Q: The target is a C4-type zinc ribbon domain-containing protein from the FCB group.

Target sequence: MNKVMEKLISLHDLDVMISDLANKDISRQEKKLGLYPEAAVAELRKMRDQLASTIDRKHRDMYDRLAGHYGNAVVPVVNQRCSGCLTQLPTAFFASPDRNDQVVTCPSCGRFIYWCD

Starting minibinder: NPMTLRQRIRVLEFRKKFLKTLIIEVMAENIKREGGPEEIAKEAEGALSIIEIFFELMLIRIIKDYIKNQ

In silico complex, binder last:
């Protein structure tokens, strides 16, 4: 898979984790397993910022705009659809065996998309 | 939601693999650039531990949702 795409997937996961730990209702079960939200958020934010610094400005700016607008910037393709907007992708996307070798965006919503091969 | 149980687990495992690999790579690059590997390794171990717990909780939630909907 394209290295920039791998970094964007991971940046999204870190942002989801940070957000979930900040939500008191969701994190109650996590606290029972010994997670302390303040310390965990601080450690994840450090790693998040370090990872983000390795992504070029163009893709970082695209990610931030999409995350701010939709709440998610990077989503898998499932059943030939963008799992962010649920629009079916053009047939050309299904015929490419190298689809994960490039940074790819959904033509409908603009989110970054990837295939779990 | 169109995802099956198998698809949800596959996506989860796929994302976990990349995140853990990239955290290790960022740690290794920071050691090369800045030195002081003890502090960097400790921070990375902390982050990796949190990541493992979070993905385990997500997996448990996926399985519970599947059982509930049977």
């Amino acid at each position: 898979m394209n290295k920039v795409m791998e970094k964007l997937i991971s940046l999204h996961d870190l942002d989801v984790m940070i957000s979930d730990l900040a939500n008191k209702d969701i994190s109650r079960q996590e606290k029972k397993l010994g997670l302390y939200p303040e310390a965990a958020v601080a450690e994840l934010r450090k790693m998040r910022d370090q990872l983000a610094s390795t992504i070029d400005r163009k893709h970082r700016d695209m990610y931030d705009r999409l995350a701010g607008h939709y709440g998610n910037a990077v989503v898998p393709v499932v059943n030939q659809r963008c799992s962010g907007c649920l629009t079916q992708l053009p047939t050309a996307f299904f015929a490419s065996p190298d689809r994960n070798d490039q940074v790819v965006t959904c033509p409908s919503c603009g989110r970054f998309i990837y295939w779990c091969d | 939601n169109p995802m099956t149980l198998r698809q949800r687990i596959r996506v989860l495992e796929f994302r976990k693999k990349f995140l853990k690999t990239l955290i290790i790579e960022v740690m290794a690059e920071n050691i090369k650039r800045e030195g002081g590997p003890e502090e960097i390794a400790k921070e990375a171990e902390g982050a990796l531990s949190i990541i493992e717990i979070f993905f385990e909780l997500m997996l448990i939630r996926i399985i519970k949702d599947y059982i509930k909907n049977q």

A: Every structure and outcome here is a computed prediction, with no binding measurements behind it.

Q: Are L to A at position 19 and A to K at position 47 of the binder likely to strengthen binding?

A: No, the pair is predicted to be about neutral, so the start is kept. In helix 1, L19 rests against target S10, L14 and M17, whereas alanine only grazes S10. In helix 2, K47 adds a salt bridge to target E43, which may offset that loss.

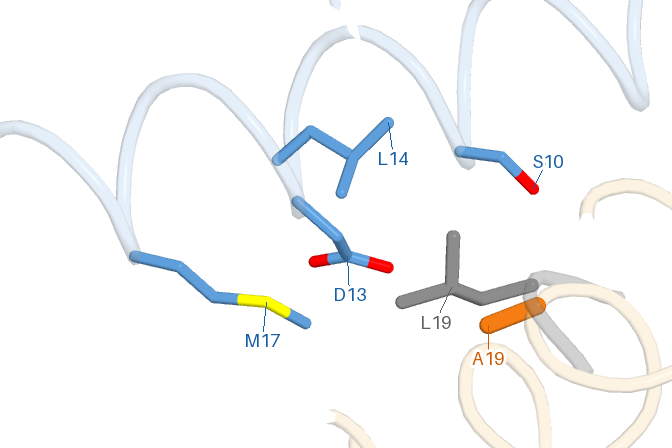
L to A at position 19 near target S10, L14 and M17, with the old side chain gray, the new one orange and target residues blue. Throughout, dashed lines are the polar contacts of just the one model drawn; a bond that most other predictions lack is treated as absent in the text.

Q: Will R to M at position 15 let the binder engage the target more strongly?

A: No, far less strongly in the prediction. R15 in helix 1 forms a salt bridge with target D13, which uncharged methionine cannot do. That loss is the probable cause, though the mutant has no reliable modelled placement to inspect.

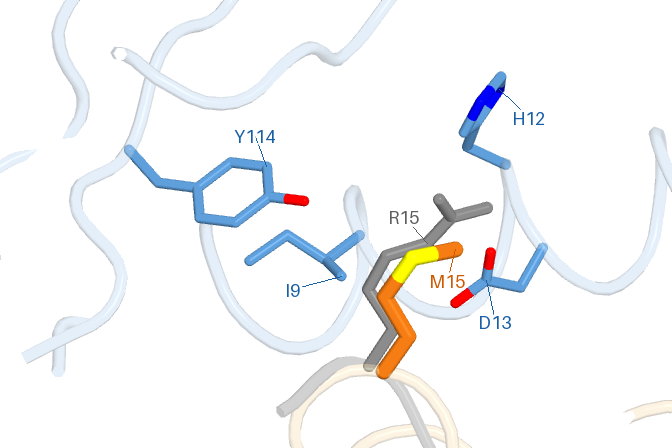
R to M at position 15, overlaid on the earlier design's pose, near target I9, H12 and D13.

Q: Do L to K at position 19, E to D at position 25 and I to E at position 51 cost us anything in binding?

A: Yes, much of the predicted binding is lost, and the bound arrangement becomes uncertain. Binder L19 and I51 normally touch target M17, while E25 pairs with target K3. Two charges beside a nonpolar patch are a plausible problem, but the shorter aspartate could also contribute.

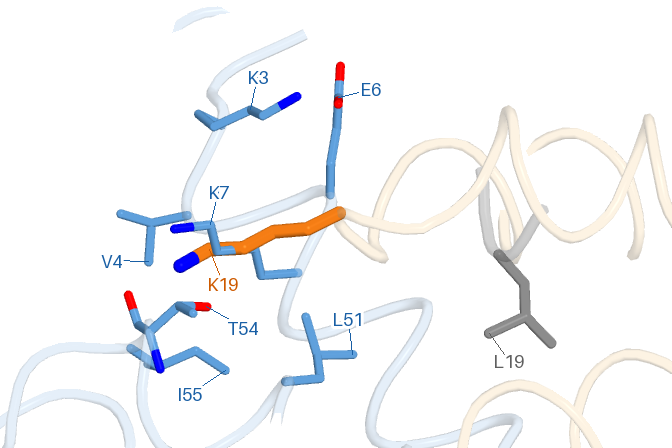
L to K at position 19, overlaid on the earlier design's pose, with target K3, E6, K7 and L51.

Q: Would F to H at position 14 with F to L at position 54 hurt the binder's grip?

A: No, predicted binding holds steady, and the start remains the best design so far. F14 touches target M1, Y114 and C116, but histidine keeps only C116. In helix 2, L54 stays on target M17 and trades D20 for the nonpolar L21 and L35. A loss and a gain may be cancelling.

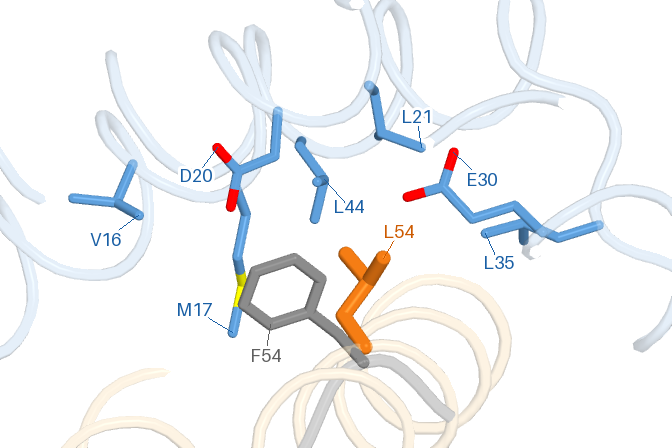
F to L at position 54 among target M17, D20, L21 and L35.

Q: Explain how G to R at position 46 changes binding.

A: It boosts predicted binding, making this the best design so far. Glycine here in helix 2 has no lasting contact with the target, while arginine reaches target E43 to form a salt bridge. That pairing probably explains the gain, and arginine also generally suits a helix better.

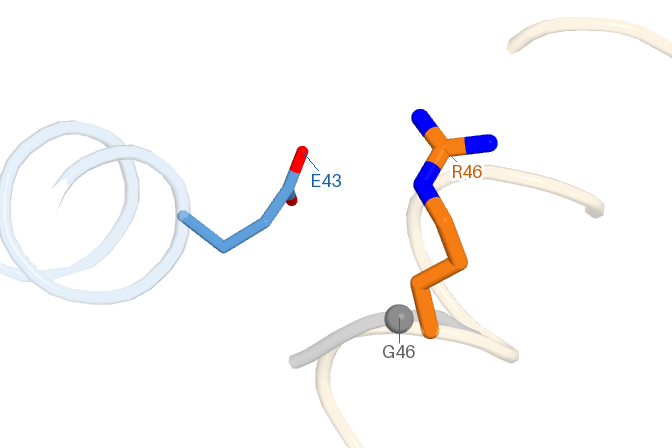
G to R at position 46 beside target E43.

Q: Tag this mutant as better, worse or tie: L to V at position 22, A to V at position 47 and F to L at position 54.

A: Better, by a large predicted margin, and all three carry forward. V22 keeps target E6 and exchanges K7 for S10 and L51. V47 offers target M17's nonpolar counterpart, M47, a larger side chain than alanine does. L54 adds target L21 and L35 to its M17 contact. The nonpolar surfaces may fit more closely, but no single mutation can take the credit, and L54 is also part of an earlier tie.

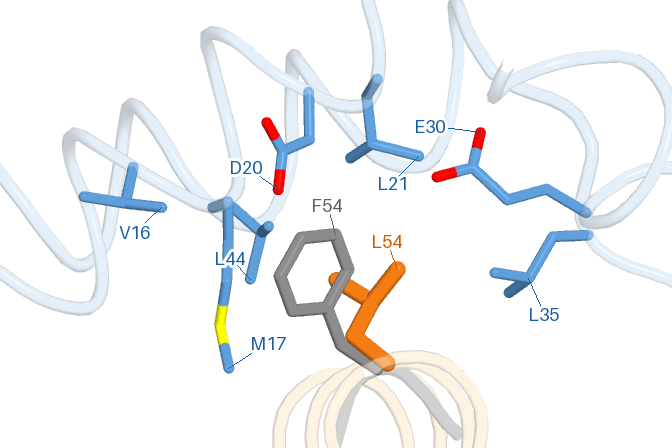
F to L at position 54 with target M17, L21, L35 and L44.

Q: Are F to T at position 18 and N to K at position 30 likely to strengthen binding?

A: Yes, the prediction improves, and both join the best design so far. In helix 1, F18 lies against target M1 and E6, while the smaller threonine meets E6 and I9. K30 keeps the hydrogen bond to target Q50 and also leans against it, despite the like charge of target K46 nearby. Either change in fit could be responsible.

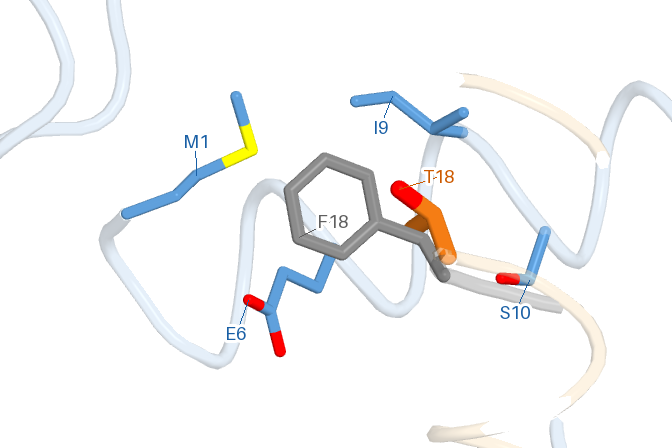
F to T at position 18 near target M1, E6, I9 and S10.

Q: Will I to V at position 53 and F to V at position 55 let the binder engage more strongly?

A: No, it is expected to bind about as strongly, so neither is kept. V53 covers target L33 and L35 as isoleucine does. V55 only brushes target M17, suggesting that the ring's fuller contact is dispensable when several other binder residues touch that methionine.

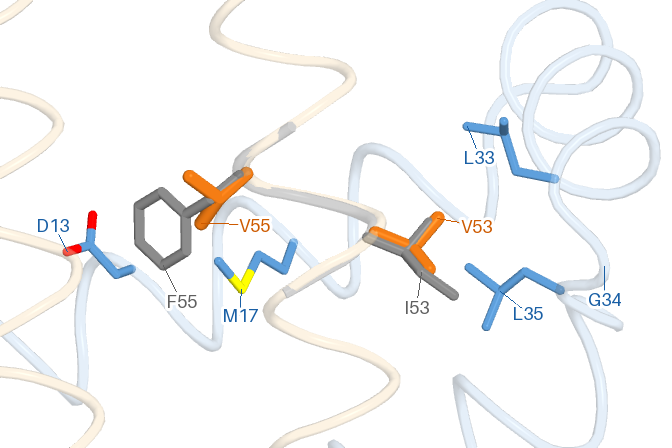
I to V at position 53 and F to V at position 55, with target M17, L33 and L35.

Q: Do F to M at position 14 and E to V at position 25 cost us any binding?

A: No cost is predicted, but no gain either. Methionine keeps the ring's contacts with target M1, Y114 and C116. V25 gives up a salt bridge to target K3 but also removes a negative charge near target E6, so those effects may balance.

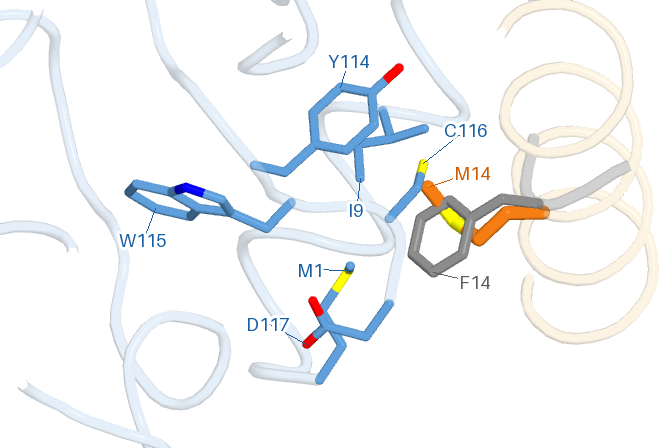
F to M at position 14 near target M1, Y114 and C116.

Q: Would R to K at position 10, R to K at position 46 and V to L at position 47 hurt the grip?

A: No, modelled binding stays level. The lysines preserve the arginines' hydrogen bond to the target C116 backbone and salt bridge to target E43. L47 reaches beyond target M47 to E43 and L44, while binder K30 loses its hydrogen bond to target Q50. The best design so far stands.

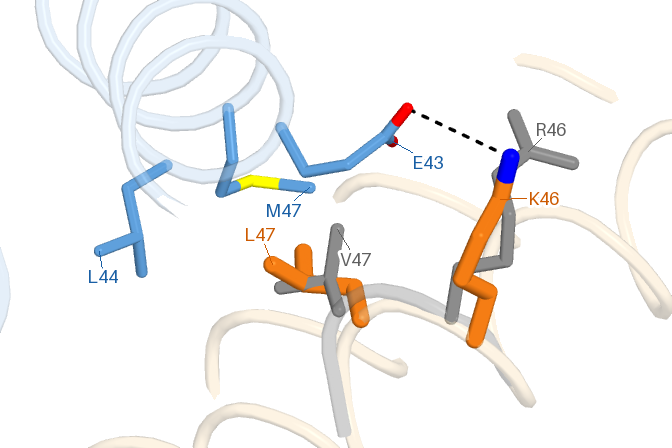
V to L at position 47 and R to K at position 46, with target E43, L44 and M47.

Q: Briefly, how do Q to E at position 7 and R to K at position 10 change binding?

A: They leave predicted binding about as it is. Early in helix 1, E7 still hydrogen bonds to target N79, and K10 to the target C116 backbone. Both replacements seem able to do the same polar jobs.

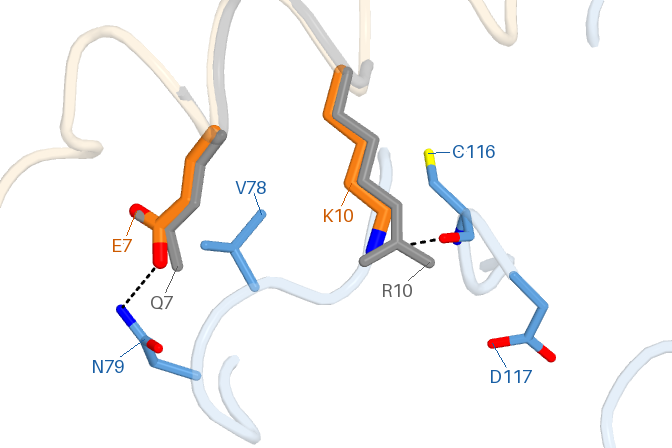
R to K at position 10 and Q to E at position 7, near target N79 and C116.

Q: Better, worse or tie: P to N at position 2, together with Q to E at position 7 and R to K at position 10?

A: A predicted tie. P2, in the binder's opening loop, only skims target N79, and asparagine finds no stable partner. E7 now makes just glancing contact with target V78 and N79, while K10 holds the target C116 backbone. The hydrogen bond to N79 therefore looks optional.

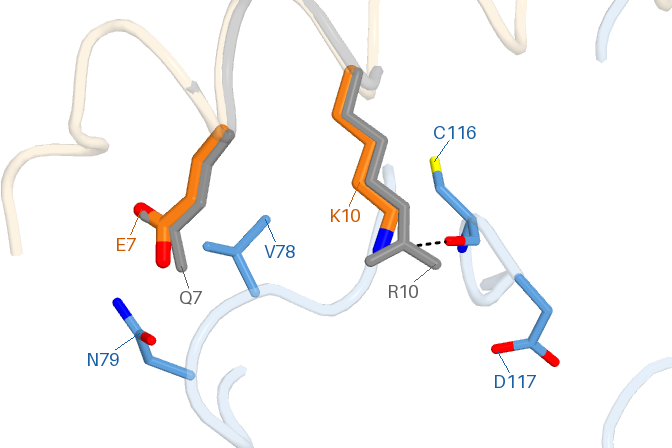
R to K at position 10 and Q to E at position 7, with target V78, N79, C116 and D117.

Q: Are F to Q at position 14, I to F at position 23 and V to R at position 47 likely to strengthen binding?

A: No, they are predicted to weaken it greatly. Q14 loses target M1 and Y114, and binder R10 loses its bond to target C116. F23 and R47 both still touch target M47, with R47 adding polar links to target E43 and Q50, but binder M27 loses its M47 contact. Crowding there is possible. However, earlier mutants with H14 or K47 tie, so the contacts do not single out a cause.

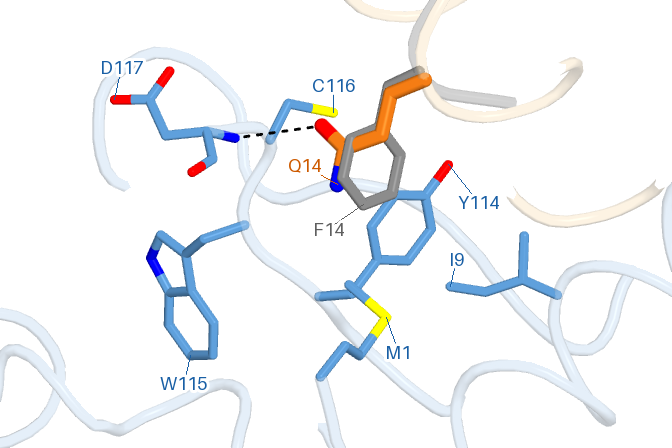
F to Q at position 14 near target M1, Y114 and C116.

Q: Will R to K at position 15 let the binder engage the target more strongly?

A: No, about as strongly by the prediction, so R15 stays. Lysine lies against target D13 and retains the salt bridge. Set beside the large drop with methionine, this suggests that the positive charge is what matters.

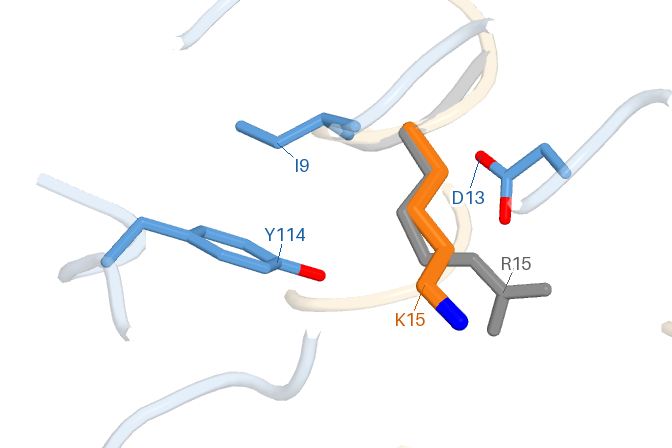
R to K at position 15 beside target I9, D13 and Y114.

Q: Does I to M at position 51 cost us anything?

A: No, computed binding holds. I51 in helix 2 sits against target M17, which the new methionine scarcely reaches. A looser contact seems tolerable here, at least with a side chain that remains nonpolar.

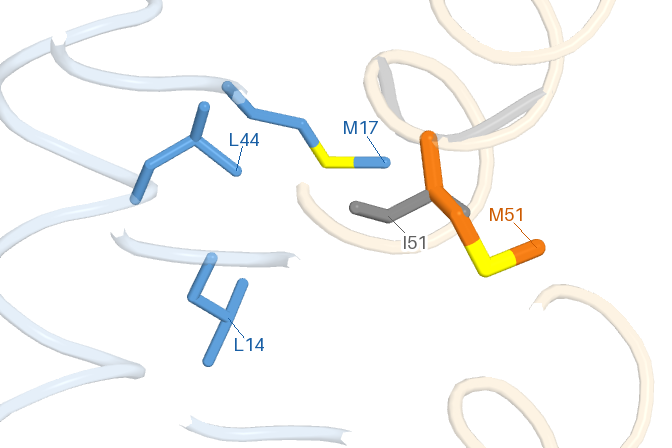
I to M at position 51 near target L14, M17 and L44.

Q: Would M to R at position 58 hurt the binder's grip?

A: No, binding is expected to stay much the same, and M58 is kept. Arginine, late in helix 2, retains the contact with target M17 and adds a salt bridge to target D13. The contacts do not explain the lack of gain, although D13 already has binder R15 as a partner.

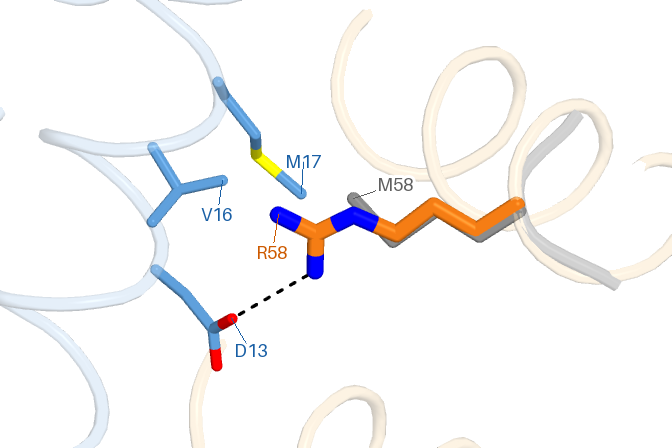
M to R at position 58 beside target D13, V16 and M17.

Q: Which design ranks best overall?

A: The one combining F to T at position 18, L to V at position 22, N to K at position 30, G to R at position 46, A to V at position 47 and F to L at position 54. Its predicted binding is far better than the start's, and its interface is modelled with confidence.

Final sequence: NPMTLRQRIRVLEFRKKTLKTVIIEVMAEKIKREGGPEEIAKEAERVLSIIEILFELMLIRIIKDYIKNQ

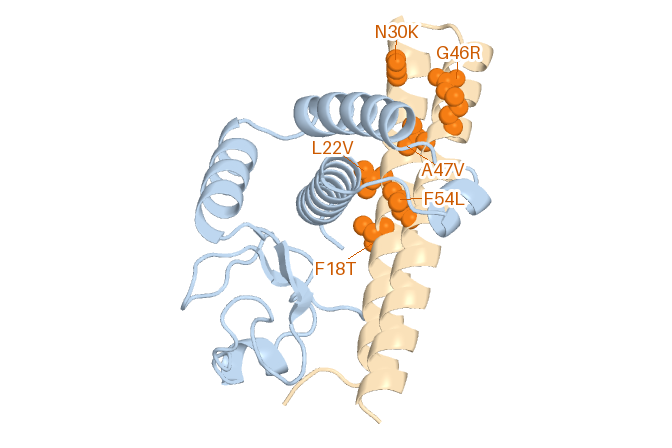
The whole final complex, with the target pale blue, the binder pale orange and side chains that differ from the start as orange spheres.

Q: What does this target want from a binder?

A: The predictions favor two helices presenting a nonpolar face, with positive charges opposite the target's acids. The clearest preferences are arginine or lysine at binder position 15 for target D13, and at position 46 for target E43.

Binder L19, I51 and L54 cover target M17, while I23 and V47 cover target M47. Modest aliphatic side chains at positions 22, 47 and 54 are favored as a group, and T18 and K30 as a pair. Phenylalanine or methionine at position 14 spans target M1, Y114 and C116, and positions 7, 25 and 55 appear forgiving.

The predictions argue against removing the charge at position 15. Less certainly, because those mutations come in combinations, they also disfavor charges at positions 19 and 51, and bulky residues at 23 and 47 alongside glutamine at 14.